Researcher: A helix tryptophan with glutamates around it marks the site on our target, a Pseudomonadota sulfurtransferase.

The target sequence is: MVPGRGRGVETVSDESSQLYVAGEPISLDAEGFLVDREHWFPEVAEALADRDGVQLGEDHWWLIEFVRDHHARYGNPPLMRVVVAEYRKRRPDSRGSRDLYRLFPDGPVREACRYGGLPKPDWCI

The starting nanobody is: EVQLVESGGGVVQPGGSLRLSCVASRIILSLKLMAWYRQTPGNQRDWLATITSYGTEYYADSVKGRFTVSRDNAKNTVYLQMNSLRPEDTALYYCRDYVRNYWGQGTLVTVSS

Predicted starting complex, target first:
């Protein structure tokens, strides 16, 4: 398929939205989170970001990998203040959360989890 | 300046094996997410395998069980071990650094009888 026609994947018959990523069917819920998290591989993150018009750069990938590692260790996403602290170690001159929201306008932890194939974060944290 | 250099390509008979290497220059592999792709003339690059910064491996169905990705952080090198090669594996093979979006120049693999 030519990506220039890409607005037409929103079918809602008897199944959720689907993407094809490297020949694999990837099912998404209504909010764009993976239905089966075991089907994630890094190209899925790029496909999800492309749907949103986001090009994943170095700092995007850093946060995606960070939240995936944190979830693997602890079973939940990191707190935003933890993310900001770790980000400042990489980018000492950063404006902290402001720069993270510039990278991920709909929420750094939420969107990094979504692109990373993880469950939607608990908003209480 | 070249950031990623693939090597190890060559001509091999069907059923044979090759080991490709991708040496990363001036890149700290402890945080890298690295992948292998291949391309035949007139086609898009096909994703084959990825190894994450944390060592998790992912494979396309077409190569699962035949190819193995690995890394040696001390050498800043990612490998692709290719076994049970078939004529349809003939392609230019690339490595990619997802974090910096660097691509190598490619190494040619030819599988022919």
């Amino acid at each position: 398929m030519v990506p220039g026609r890409g607005r037409g994947v929103e079918t809602v018959s008897d199944e959720s939205s689907q993407l094809y990523v490297a020949g694999e069917p990837i099912s998404l819920d209504a909010e764009g989170f993976l239905v089966d998290r075991e089907h994630w591989f890094p190209e899925v993150a790029e496909a999800l970001a492309d749907r949103d018009g986001v090009q994943l750069g170095e700092d995007h990938w850093w946060l995606i990998e960070f939240v995936r590692d944190h979830h693997a260790r602890y079973g939940n996403p990191p707190l935003m203040r933890v993310v900001v602290a770790e980000y400042r170690k990489r980018r000492p001159d950063s404006r902290g959360s402001r720069d993270l929201y510039r990278l991920f306008p709909d929420g750094p932890v939420r969107e990094a989890c979504r692109y990373g194939g993880l469950p939607k974060p608990d908003w209480c944290i | 300046e070249v950031q990623l250099v693939e090597s190890g390509g060559g001509v091999v008979q069907p059923g044979g094996s090759l080991r490709l290497s991708c040496v990363a220059s001036r890149i700290i592999l402890s945080l890298k997410l690295m992948a292998w792709y291949r391309q035949t003339p007139g086609n898009q690059r096909d994703w084959l395998a990825t190894i994450t910064s944390y060592g998790t491996e992912y494979y396309a169905d077409s190569v699962k069980g035949r190819f193995t990705v690995s890394r040696d952080n001390a050498k800043n090198t990612v490998y692709l071990q290719m076994n049970s090669l078939r004529p349809e594996d003939t392609a230019l093979y690339y490595c990619r650094d997802y974090v910096r979006n660097y691509w190598g120049q490619g190494t040619l693999v030819t599988v022919s009888s």

How do they meet?

Modeller: Every structure and binding effect here is inferred by computation, not observed. Numbering runs sequentially along each chain. The binder's L33 and Y98 rest against that tryptophan, the target's W61, and nearby P42. Its Y37, S53 and R96 engage the target's E43, E65 and E46, respectively. Edits are always in the binder, and each candidate is compared with the parent, the best design so far.

Researcher: What does R to S at position 96 do?

Modeller: Predicted affinity falls sharply. R96, in CDR3, forms a salt bridge with the target's E46. Serine has neither the reach nor the charge for that, which may explain why no reliable pose emerges.

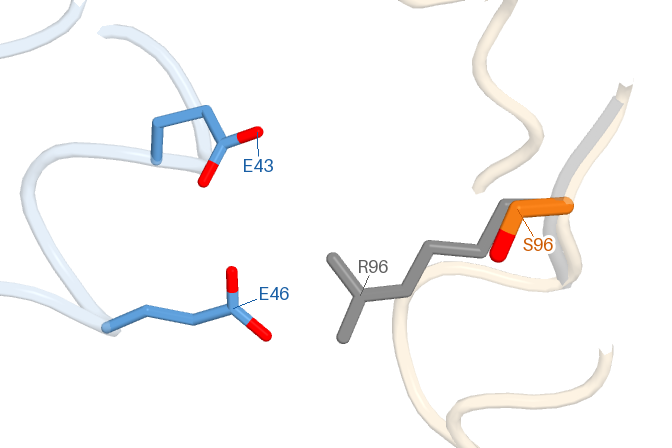
R to S at position 96 near E43 and E46, with old side chains gray, new ones orange and target residues blue. The close-ups each come from a single predicted structure, whose polar contacts are dashed; a bond that most other predictions lack is treated as absent in the text.

Researcher: And S to T at position 53, Y to F at 58 and Y to M at 98?

Modeller: This candidate scores above the parent and replaces it. In CDR2, T53 keeps the hydrogen bonds to the target's E65. As the binder resettles, F58, lacking the hydroxyl that bonded to target R68, leaves W40, F41 and P42 to lie against R68 and A72. M98 still covers P42 and W61. No single edit can take the credit.

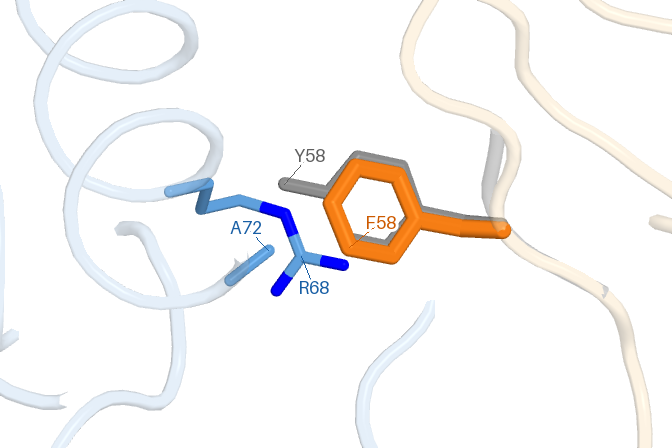
Y to F at position 58, with target R68 and A72.

Researcher: Next, T to N at position 52, T to K at 53 and M to F at 98?

Modeller: The set is computed to be strongly unfavorable, with no dependable pose. Both threonines contact the target's E65, and M98 fits against P42 and W61. A long lysine or rigid ring might fit poorly, but the cause is unresolved.

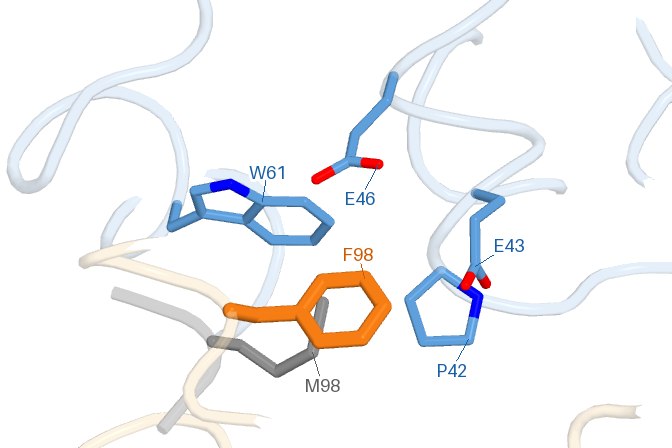
M to F at position 98, with target P42, E43, E46 and W61.

Researcher: What about L to M at position 33, F to L at 58 and R to Y at 96?

Modeller: Predicted affinity falls steeply, and the placement is uncertain. In the parent, L33 meets target W61 and E65, F58 meets R68 and A72, and R96 pairs with E43 and E46. Losing that charge is one plausible cause.

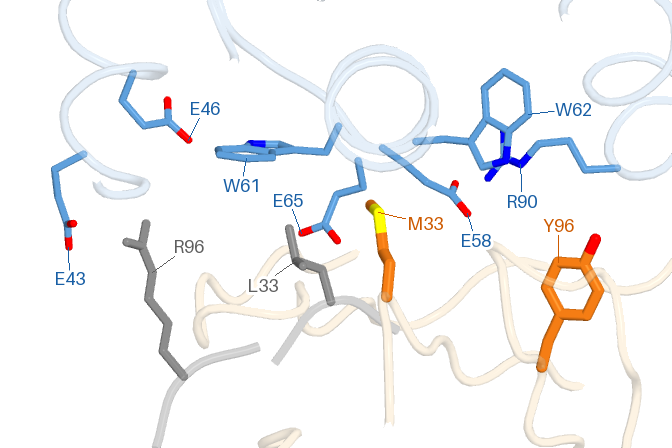
L to M at position 33 and R to Y at 96, with target E43, E46, W61 and E65.

Researcher: T to S at position 56?

Modeller: It scores below the parent. Either side chain in this CDR2 spot hydrogen-bonds to the target's D69, and the binder's T52 even gains contact there. The contacts don't explain the cost of removing a methyl.

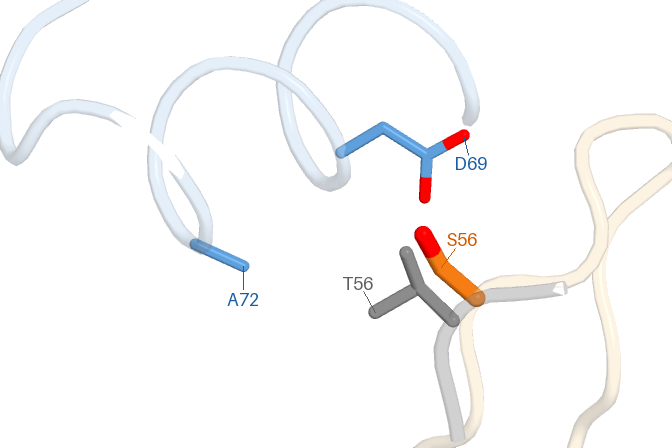
T to S at position 56, with target D69 and A72.

Researcher: How does L to M at position 33 fare alone?

Modeller: Predicted affinity rises, and the edit is carried forward. This CDR1 residue keeps the target's W61 and E65 and adds P42, perhaps because an unbranched chain bends to fit. The binder also adjusts so that its framework W47 hydrogen-bonds to E43.

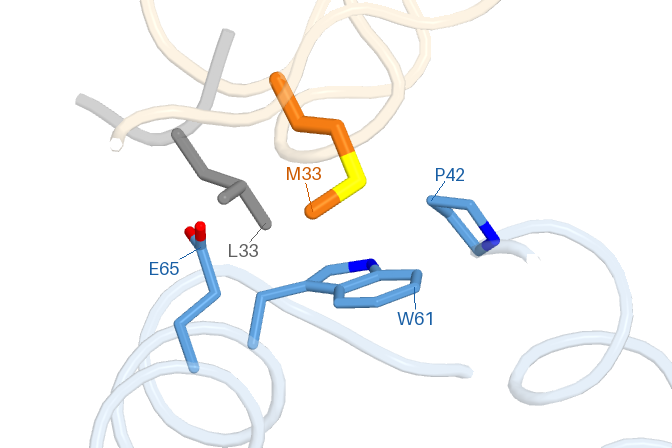
L to M at position 33, with target P42, W61 and E65.

Researcher: Now K to E at position 32, T to F at 50 and M to I at 98?

Modeller: The candidate scores about level, so the parent stays. A salt bridge to the target's E58 becomes a meeting of negative charges. Position 50 trades P42 and a hydrogen bond to E43 for packing against W40 and R68, while I98 keeps P42 and W61 but loses E43 and E46. Gains and losses may cancel.

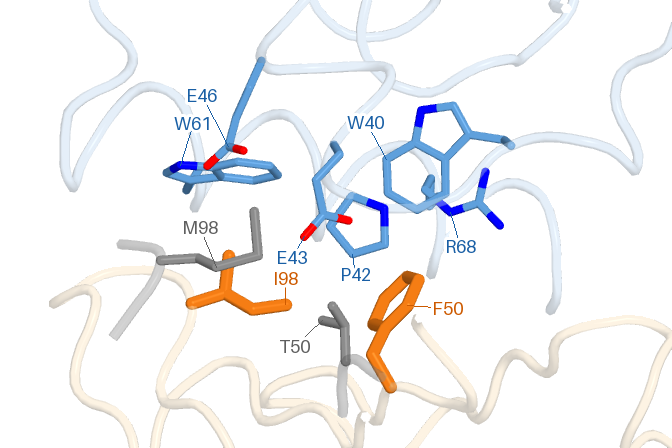
M to I at position 98 and T to F at 50, with target W40, P42, W61 and R68.

Researcher: R to G at position 100?

Modeller: That is computed to be highly unfavorable. R100, in CDR3, only grazes the target's E58, and glycine makes no lasting contact. The binder's M33 also loses P42, and W47 its bond to E43. Loop flexibility or lost charge could matter, but that faint contact hardly explains it.

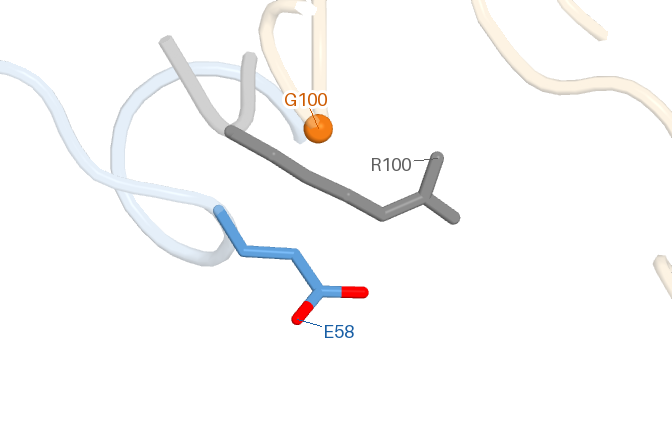
R to G at position 100, with target E58.

Researcher: Take K to P at position 32, Y to E at 54 and R to I at 100.

Modeller: This scores far below the parent and yields no trustworthy pose. It removes two positive charges near the target's E58 and puts an acid where Y54 lay against E65 and D69. Repulsion seems likely, though proline could also distort CDR1.

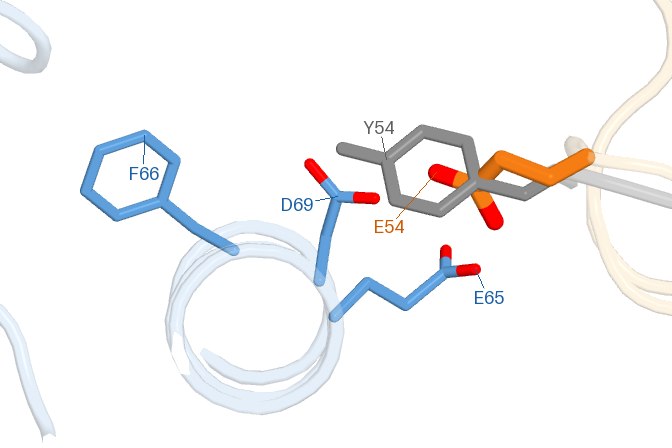
Y to E at position 54, with target E65, F66 and D69.

Researcher: And T to I at position 50, R to Y at 96 and V to L at 99?

Modeller: Predicted affinity is essentially unchanged, and the parent stays. The binder docks differently: position 50 moves from the target's P42 and E43 to E58, and position 99 from E58 and W61 to E65, F66 and D69. Y96 merely brushes K89, so this arrangement manages without that position's salt bridge to E46.

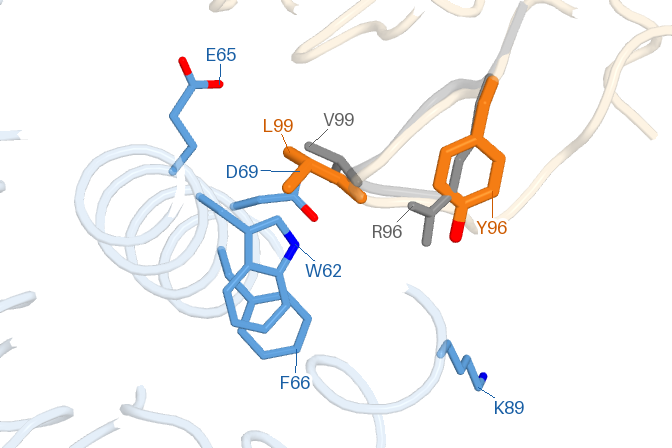
V to L at position 99 and R to Y at 96, with target E65, F66, D69 and K89.

Researcher: What of R to L at position 96, V to I at 99 and R to K at 100?

Modeller: Together they are computed to be very unfavorable, leaving no credible pose. Leucine cannot pair with the target's E46, a possible cause, though the milder edits beside E58 and W61 could contribute.

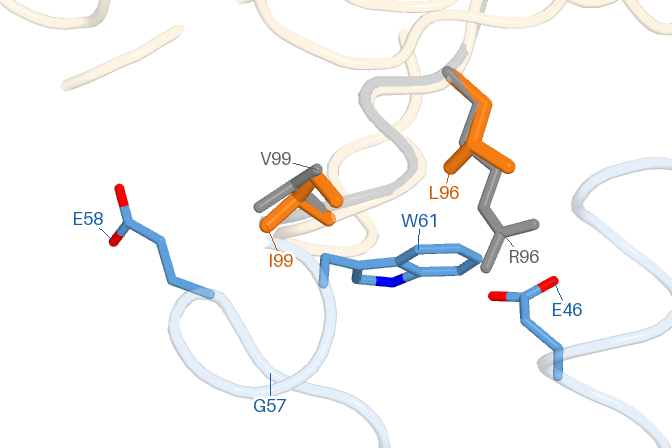
V to I at position 99 and R to L at 96, with target E46, E58 and W61.

Researcher: R to S at position 100?

Modeller: Predicted affinity falls a long way. The light touch on the target's E58 disappears, and the binder moves, again costing M33 its P42 contact and W47 its E43 bond. In this parent, the arginine may support the interface indirectly.

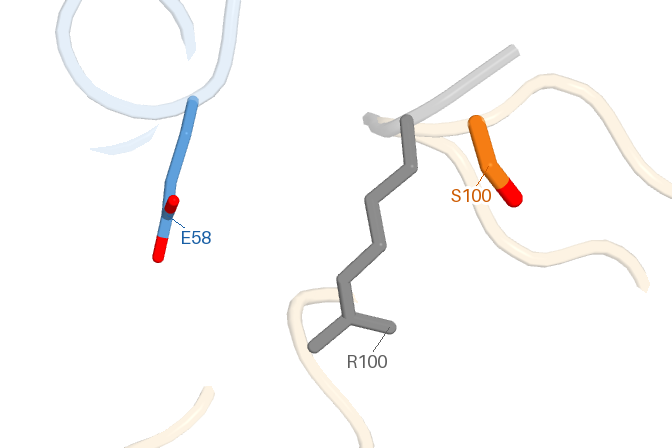
R to S at position 100, with target E58.

Researcher: Consider M to Y at position 33, A to H at 35 and F to I at 58.

Modeller: The combination is computed to be favorable and becomes the parent. Y33 leaves the target's P42 and W61, keeps E65, and gains W40 and R68, hydrogen-bonding to the latter. H35 covers P42, whereas alanine only skimmed E43. Position 58 keeps W40 but releases F41 and P42. The repositioned binder gains a bond from T53 to D69 and loses the K32 salt bridge.

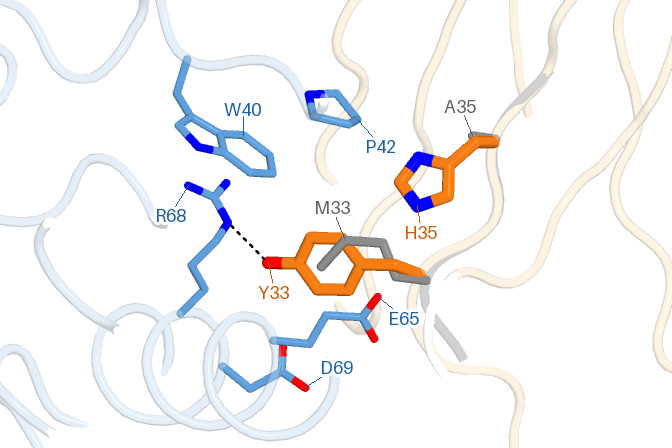
M to Y at position 33 and A to H at 35, with target W40, P42, E65 and R68.

Researcher: What happens with I to F at position 58?

Modeller: It scores below the parent. Isoleucine nestles against the target's W40, whereas the ring scarcely reaches R68, and the binder's Y33 loses W40 too. The smaller side chain seems to suit this arrangement.

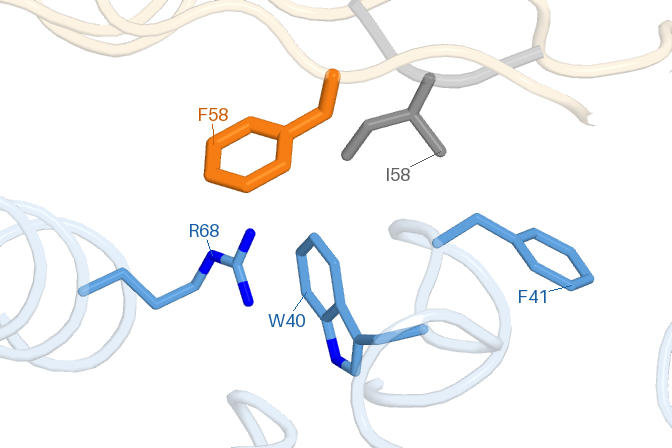
I to F at position 58, with target W40, F41 and R68.

Researcher: And Y to M at position 33?

Modeller: Predicted affinity falls heavily. Methionine keeps the target's E65 and returns to W61, giving up W40 and R68, while the binder's T53 slips from D69 to E65. Tyrosine's ring and hydroxyl appear valuable in this parent.

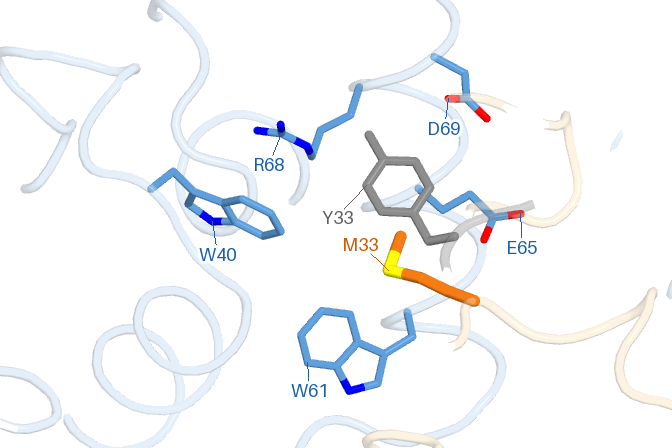
Y to M at position 33, with target W40, W61, E65 and R68.

Researcher: Y to M at position 33, G to D at 55 and I to F at 58?

Modeller: The candidate scores far below the parent. M33 again forfeits the target's W40 and R68, F58 moves from W40 to R68 and A72, and position 55 stays clear of the target. The edit at 33 could suffice to explain this.

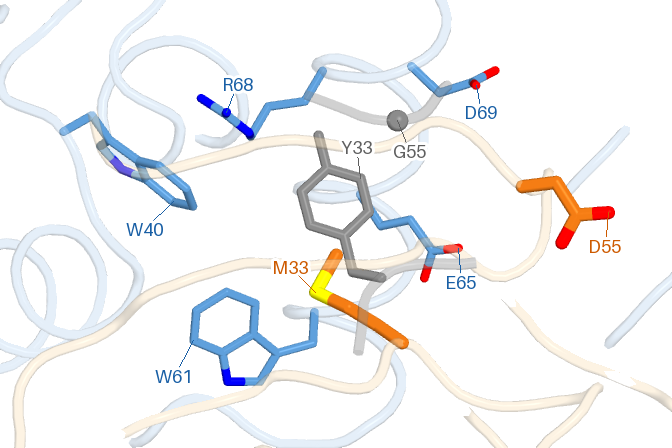
Y to M at position 33 and G to D at 55, with target W40, W61 and R68.

Researcher: How about Y to M at position 33, I to F at 58 and R to S at 100?

Modeller: Predicted affinity holds roughly steady, and the parent stays. M33 and F58 make the same contacts as in the previous candidate, S100 has no stable partner, and the binder's K32 regains its salt bridge to target E58. Each edit was unfavorable alone, the serine in an earlier parent, so their effects evidently don't add. The contacts don't fully explain why.

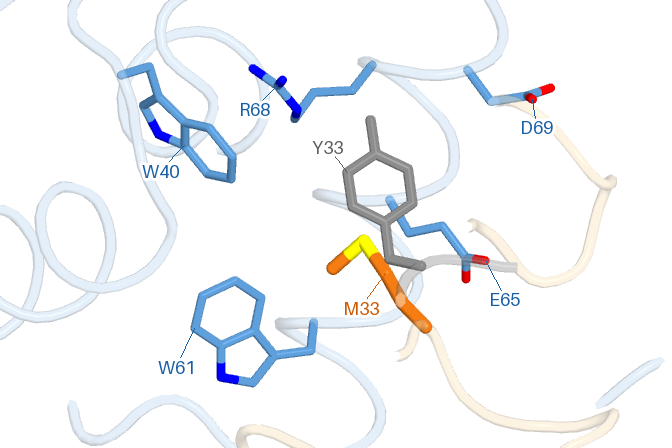
Y to M at position 33, with target W40, W61, E65 and R68.

Researcher: H to A at position 35, Y to M at 54 and I to F at 58?

Modeller: These are computed to be unfavorable. A35 gives up the target's P42, and M54 leaves D69 and R73, just grazing E65. F58 spreads over W40, F41 and P42, but the binder's Y33 loses W40 and R68, which may outweigh that.

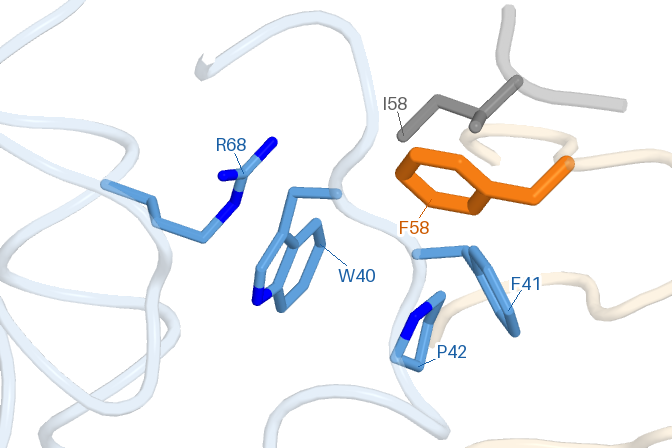
I to F at position 58, with target W40, F41, P42 and R68.

Researcher: And Y to M at position 54, G to D at 55 and I to F at 58?

Modeller: Predicted affinity falls. M54 keeps the target's R73 but loses D69, position 55 still finds no partner, and both F58 and the binder's Y33 lose W40. The edit at 58 was unfavorable alone, so the others' effects remain unclear.

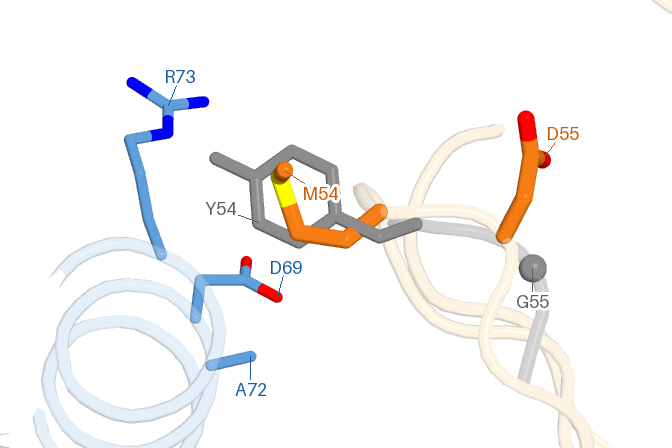
Y to M at position 54 and G to D at 55, with target D69, A72 and R73.

Researcher: Which design is best overall?

Modeller: The current parent, carrying Y33, H35, T53, I58 and M98. It scores far above the start, with a confidently predicted interface.

Its sequence is: EVQLVESGGGVVQPGGSLRLSCVASRIILSLKYMHWYRQTPGNQRDWLATITTYGTEIYADSVKGRFTVSRDNAKNTVYLQMNSLRPEDTALYYCRDMVRNYWGQGTLVTVSS

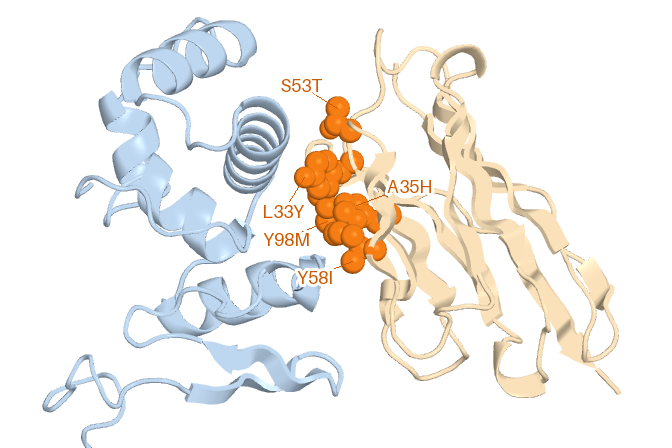
The final complex, with the target pale blue, the binder pale orange and side chains differing from the start as orange spheres.

Researcher: So what does this target want from a binder?

Modeller: The predictions favor covering its W40, P42 and W61 while offering hydrogen bonds to the surrounding charged residues. On the binder, that means tyrosine at 33 for target W40 and R68, alongside a compact, branched isoleucine at 58. Nonpolar M98 and V99 cover W61, while H35 and W47 cover P42. Y37 and T53 hydrogen-bond to E43 and D69, and Y54 lies against D69 and R73. Of these, only 33 and 58 have support from single edits.

They also favor keeping T56, R96 and R100, although certain combinations tolerate losing either arginine. Avoid stripping positive charge from CDR3, be wary of acids facing this acidic surface, and reassess each edit whenever its neighbors change.